# Shaping a minibinder against an alpha-D-phosphohexomutase domain

The starting design is a 69-residue minibinder that lays its first strand along a sheet edge of its target, a bacterial alpha-D-phosphohexomutase C-terminal domain-containing protein. All structures and outcomes here are model predictions, not experimental findings.

Target: MVKKGKSGAEEIEAMMTRFRNNPPSELAGSKVATLYDYASLKGHSFTEGEDFSLHMPTTSNVLQYYTEDQTKVSIRPSGTEPKIKFYIEVHVPNIHTVDDLRAAEAQALEKVEKIKASLGI

Starting design: QKTLKGLDDVFIIVIVDEDGIRVYIYPGKAKEEFHEKDPEESFEAFDNEELGLTEEELIEKYLEEEEEQ

Binder V10, I12, V14 and V16 form backbone hydrogen bonds with target V92, V90, I88 and F86. The binder's second helix covers the sheet face around target R76, while its opening loop and third helix meet the target helix near V98 and L101.

Each variant is made from the best design so far, the reference, and replaces it only if predicted affinity rises.

## The paired strand and its flanks

Q: What happens with D9E, I13V and E55T?

A: Predicted affinity holds steady. Binder E9 keeps the hydrogen bond to target H91, while the smaller V13 only grazes target E89. In the third helix, T55 gives up a salt bridge to target R102 but replaces repulsion from target E105 with a hydrogen bond, so the effects may cancel.

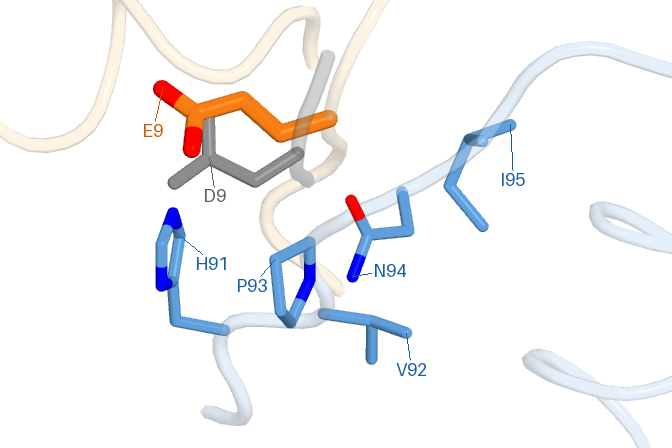
D9E beside target H91 and P93, with the old side chain gray, the new one orange and target residues blue. In every panel, a dashed line is a polar contact in that particular model; some don't hold up in repeat predictions, and the text doesn't count them.

Q: How do L4K, V10T and F11V fare?

A: Predicted affinity falls. Both strand positions keep their contacts. In the loop, binder L4 bonds to the backbone of target H96 and nestles against T97, V98 and L101, whereas lysine finds no stable partner. Binder K2 also lets go of target V98, making the loosened loop the likely cause.

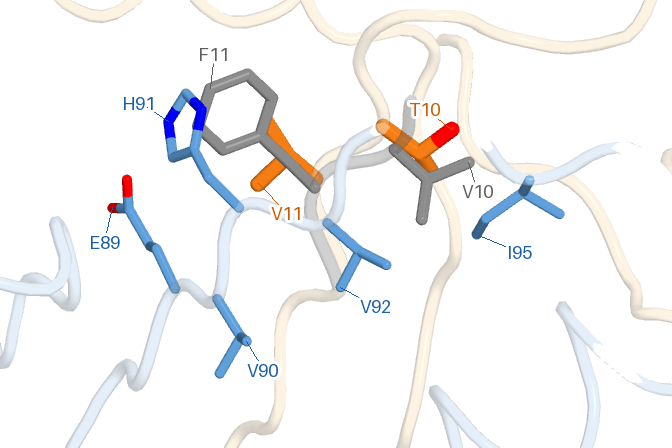
V10T and F11V near target E89, H91, V92 and I95.

Q: What about E40M and F43D in the second helix?

A: Predicted binding is about the same. Binder M40 trades a salt bridge with target R76 for contact with target Y38. Binder D43 loses the ring's broad contact with the sheet but pairs with R76, perhaps compensating.

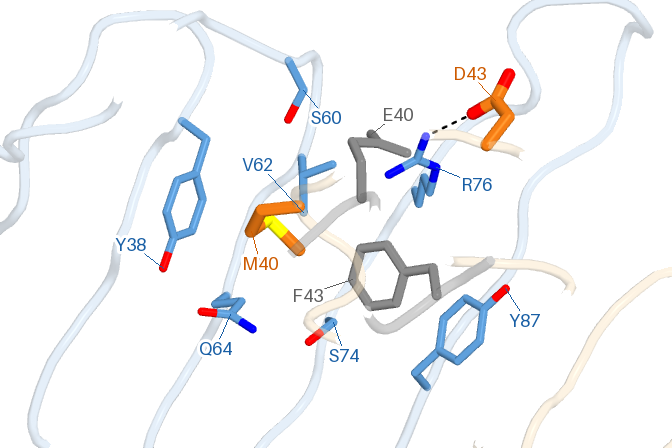
E40M and F43D with target Y38, V62, R76 and Y87.

Q: Where do L4Y and D47E lead?

A: They are predicted to diminish binding. Tyrosine keeps none of leucine's contacts, and binder K2 again leaves target V98. In the second helix, E47 still reaches target K85 and Y87 but loses the salt bridge to R76. Either loss could matter.

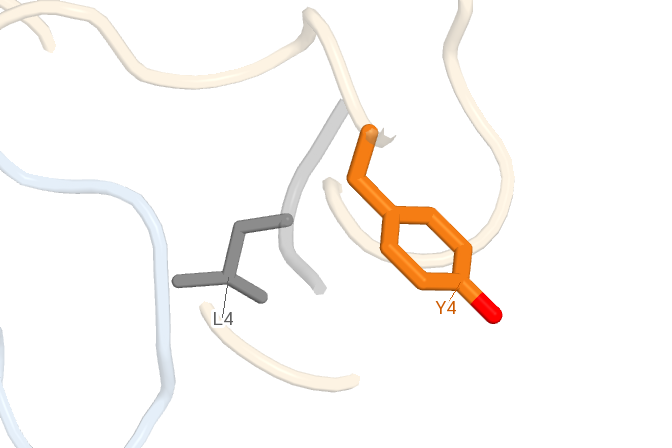
L4Y, with the old binder overlaid on the new pose and no target residue near enough to draw.

Q: And L7Y with V16A?

A: Predicted affinity falls sharply. Binder Y7 leans on target I95, which leucine only brushes. At the strand's far end, A16 keeps its backbone bond but no longer reaches target K116, and binder V14 and L58 lose touch with the target helix. Poorer nonpolar packing may contribute, though the contacts hardly explain so large a drop.

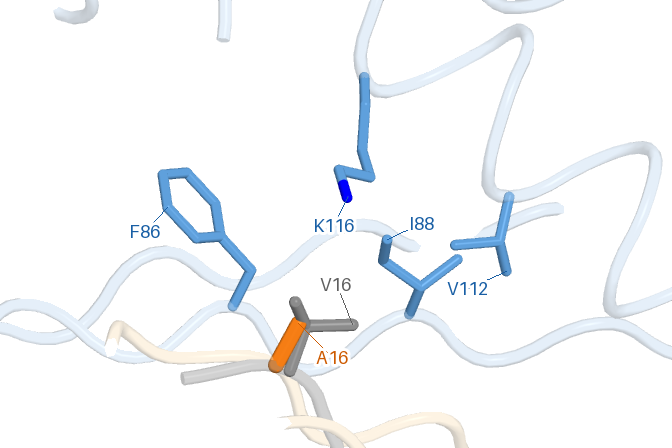
V16A among target F86, I88, V112 and K116.

## The opening loop and the strand's side chains

Q: What follows from K2R and I13L?

A: Predicted affinity hardly moves. Binder R2 keeps the backbone bond to target V98, although its charge approaches that of target R102. Binder L13 shifts its contact from target E89 to Y87, apparently an even exchange.

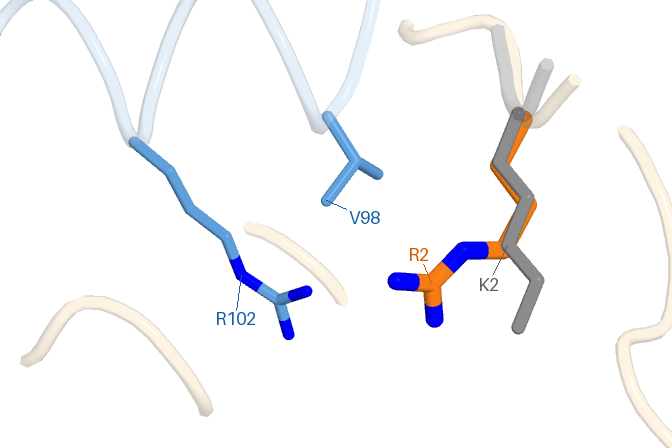
K2R near target V98 and R102.

Q: How does the strand take F11Y and I15K?

A: Modelled binding stays level. Binder Y11 rests against target E89 and H91 as phenylalanine does. Binder K15 comes near the like-charged target K85 yet still touches Y87, plausibly through its long hydrocarbon stem.

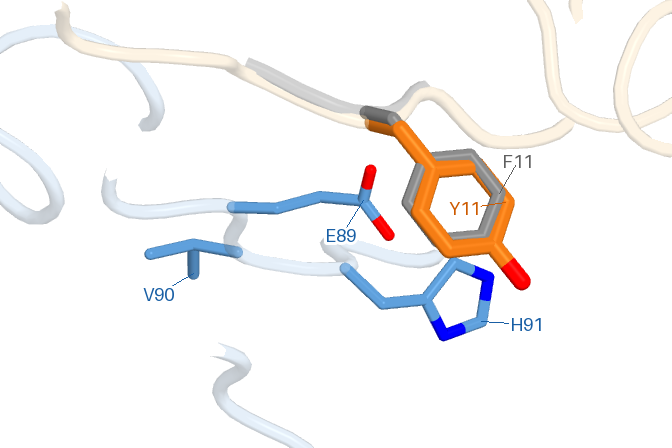
F11Y beside target E89, V90 and H91.

Q: What do L4H and I12L do?

A: The pair is predicted to diminish binding. Binder L12 keeps isoleucine's contacts with the target helix and adds target V92. Binder H4, however, merely skims target H96, and binder K2 detaches from target V98. Suspicion again falls on the loop.

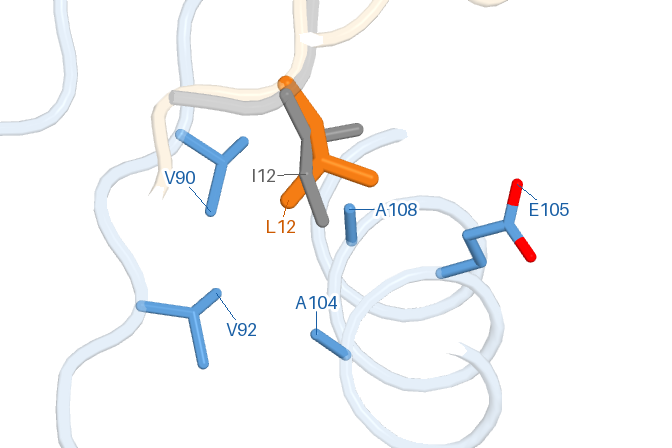
I12L among target V90, V92, A104, E105 and A108.

Q: What if L4I comes with I13L and P39E?

A: Predicted affinity falls. Here binder I4 preserves leucine's contacts, and L13, tolerated earlier, adds target Y87. In the second helix, E39 loses proline's contact with target Y38, and binder E40 loses its salt bridge to target R76. That disturbance is a plausible cause, though it is not isolated.

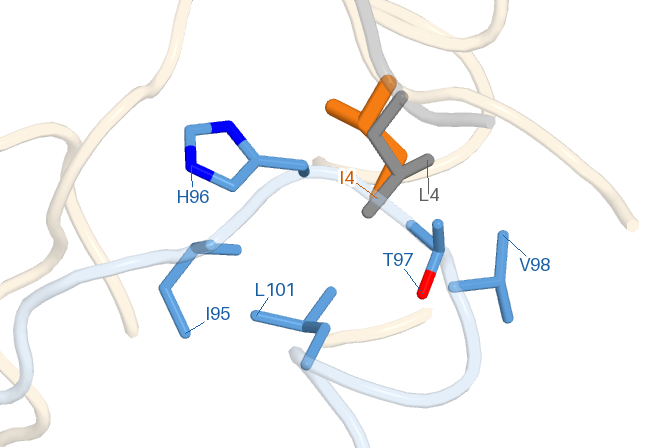
L4I with target H96, T97, V98 and L101.

Q: How about L4D and L7M?

A: Predicted affinity drops. Binder M7 settles against target I95, but D4 has no lasting contact and binder K2 loses target V98. A short, charged side chain probably suits leucine's largely nonpolar site poorly.

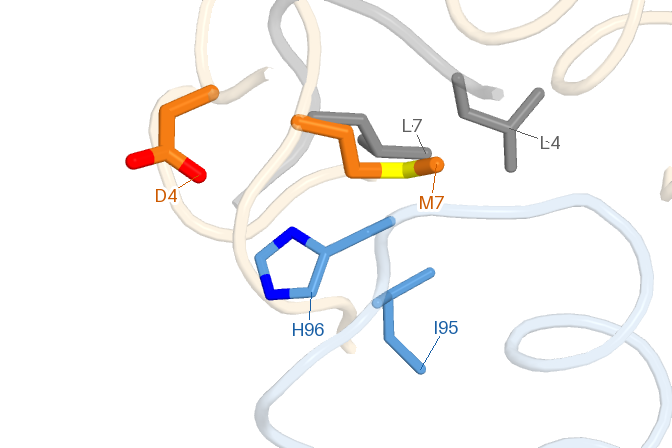
L4D and L7M near target I95 and H96, with the old binder overlaid on the new pose.

Q: What comes of D8E and V14A?

A: Expected binding is essentially unchanged. Binder E8 still bonds to target N94 and I95 through its backbone. Binder A14 loses target L109 but keeps V112 and the bond to I88, suggesting that valine's bulk is dispensable.

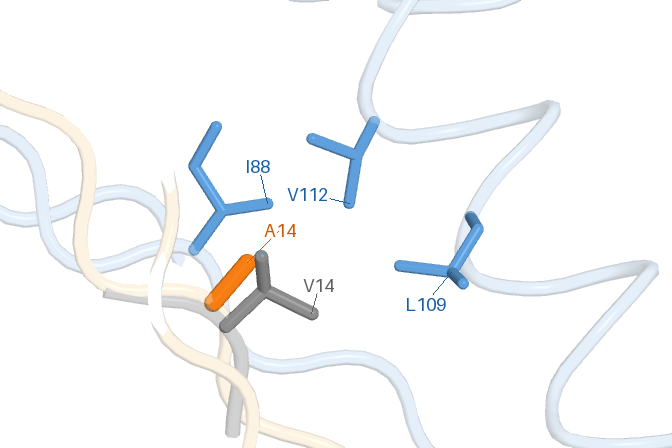
V14A beside target I88, L109 and V112.

## The helices and the strand between them

Q: What is the effect of Q1E and F43L?

A: Predicted affinity stays put. Binder E1 loses glutamine's contact with target T97. Binder L43 covers target V62, S74, R76 and Y87 just as phenylalanine does, so an aromatic ring seems unnecessary.

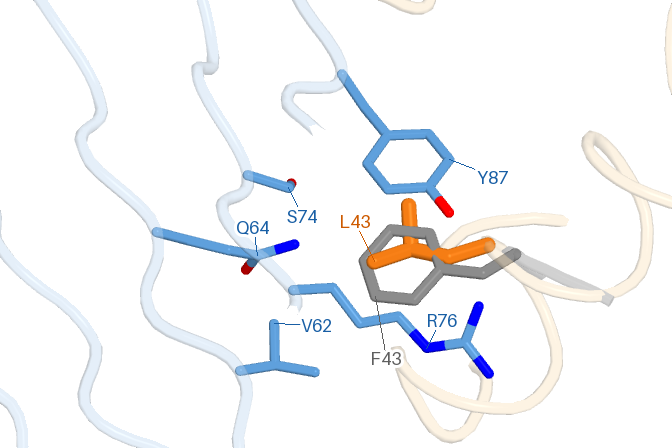
F43L with target V62, S74, R76 and Y87.

Q: What about S42E with E55L?

A: They are predicted to boost binding, and this variant becomes the reference. Unlike the unengaged serine, binder E42 forms a salt bridge with target K72, despite lying near E89. Binder L55 lies against target L101 and E105 without glutamate's repulsion, while binder E56 takes over the bridge to target R102. Either change, or both, may supply the gain.

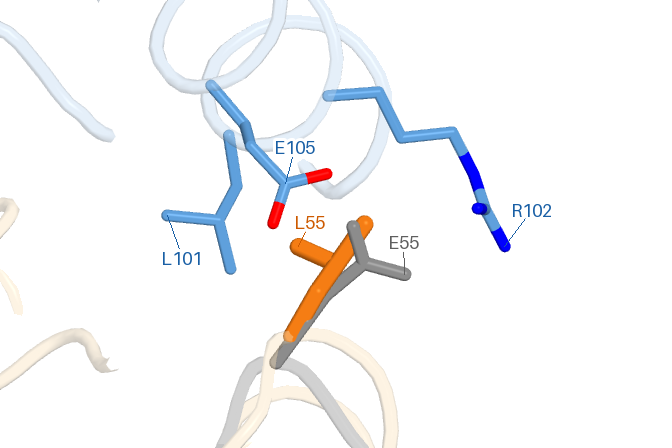
E55L beside target L101, R102 and E105.

Q: How do V16I and E42P compare with this reference?

A: Predicted affinity falls. Binder I16 adds side-chain contact with target F86 and K116, but P42 forfeits the bridge to target K72, and binder P39 leaves target Y38. Proline, which lacks a backbone hydrogen-bond donor, may also distort the helix.

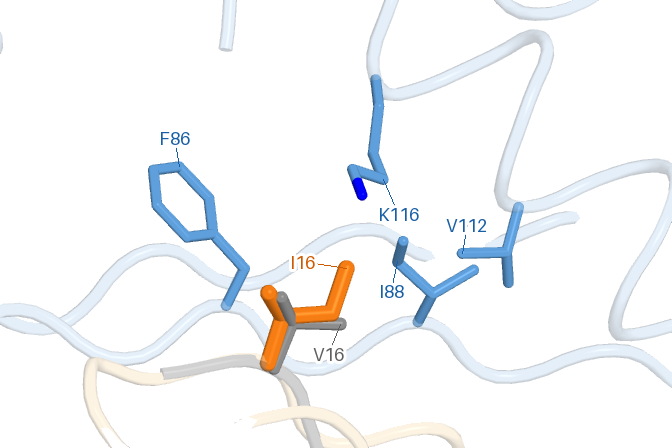
V16I among target F86, I88, V112 and K116.

Q: What do V10D and V14H bring?

A: A large fall in predicted affinity. Both positions lose their backbone bonds and nonpolar contacts. Binder D10 now meets target H91 and P93, binder H14 meets target Y87 and E89, and binder F11 inherits the bond to target V92. The strand appears to slip by one residue, perhaps to avoid burying these polar groups.

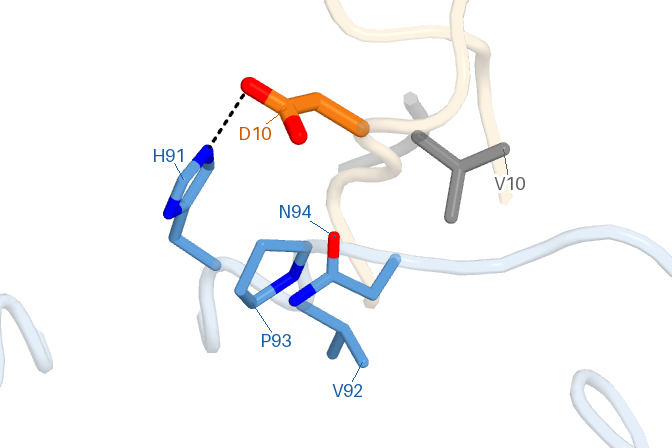
V10D near target H91, V92 and P93, with the old binder overlaid on the new pose.

Q: And Q1Y with K31E?

A: This variant is predicted to diminish binding. In the current reference, binder Q1 touches target D99, which tyrosine scarcely reaches. In the first helix, E31 escapes repulsion from target K72 but loses lysine's salt bridge to target E89, possibly the costlier effect.

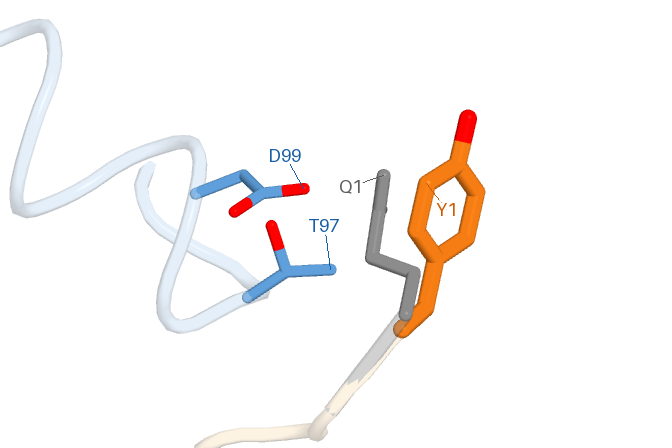
Q1Y near target T97 and D99.

Q: Where do K2D, F11Y and L55I leave things?

A: Predicted affinity is much as before. Binder D2 and Y11 keep their predecessors' contacts, and I55 adds target R102 to L101 and E105. Either branched nonpolar residue seems to serve there.

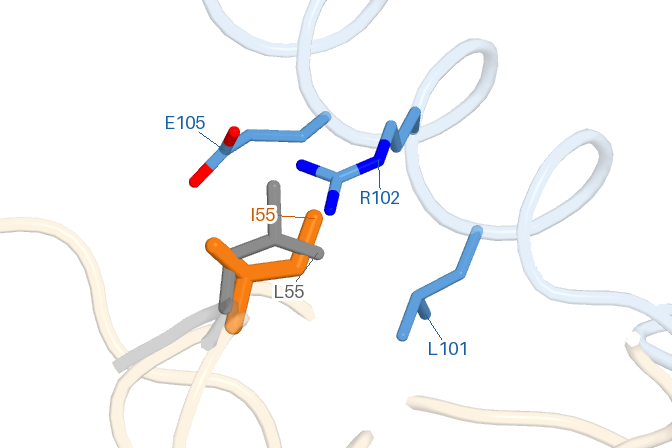
L55I with target L101, R102 and E105.

Q: What happens with V14S, G28P and F43L?

A: Predicted affinity rises, and all three changes are kept. Binder S14 retains the backbone bond to target I88 while losing L109 and V112. Binder L43, neutral in an earlier variant, keeps the same partners, and P28, like glycine, stays clear of the target. Elsewhere, binder E44 pairs with target R76 and binder V23 reaches target L109. Proline might stiffen the binder, but the contacts do not reveal which change helps.

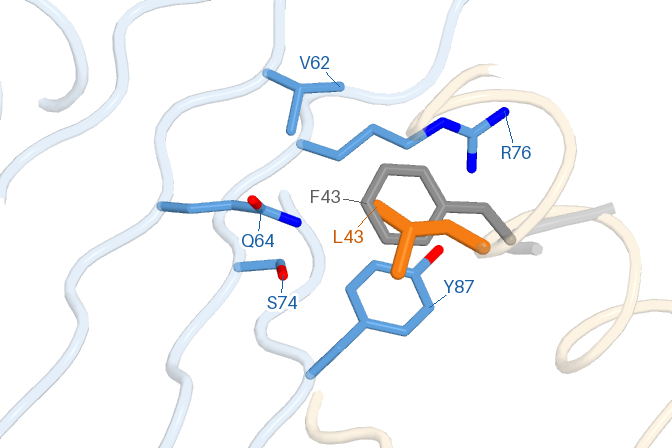
F43L beside target V62, Q64, S74, R76 and Y87.

## The whole interface

That last variant is the best overall, predicted to bind more tightly than the start. It carries V14S, G28P, S42E, F43L and E55L.

Final design: QKTLKGLDDVFIISIVDEDGIRVYIYPPKAKEEFHEKDPEEELEAFDNEELGLTLEELIEKYLEEEEEQ

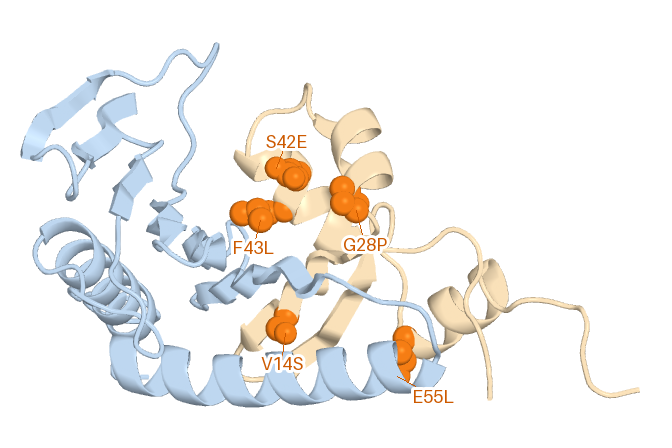
The final complex, with the target pale blue, the binder pale orange and side chains that differ from the start as orange spheres.

The predictions favor a strand held in register by the backbones of binder positions 10, 12, 14 and 16, with branched nonpolar side chains at 10, 12 and 16. Position 14 accepts valine, alanine or serine, while 11, 13 and 15 tolerate some variation. The largest predicted losses accompany V10D with V14H, and V16A with L7Y.

In the binder's opening loop, the models favor leucine at 4, against target V98 and L101. Charged or aromatic replacements lose that hold, although none is tested alone.

On the binder's helices, they favor leucine or isoleucine at 55, avoiding an acid beside target E105, and leucine suffices at 43. They also favor matched charges: binder K31 for target E89, acids at 40, 44 and 47 around target R76, and binder E56 for target R102. At binder 42, glutamate appears preferable to proline, though its bridge to target K72 is absent from the final model.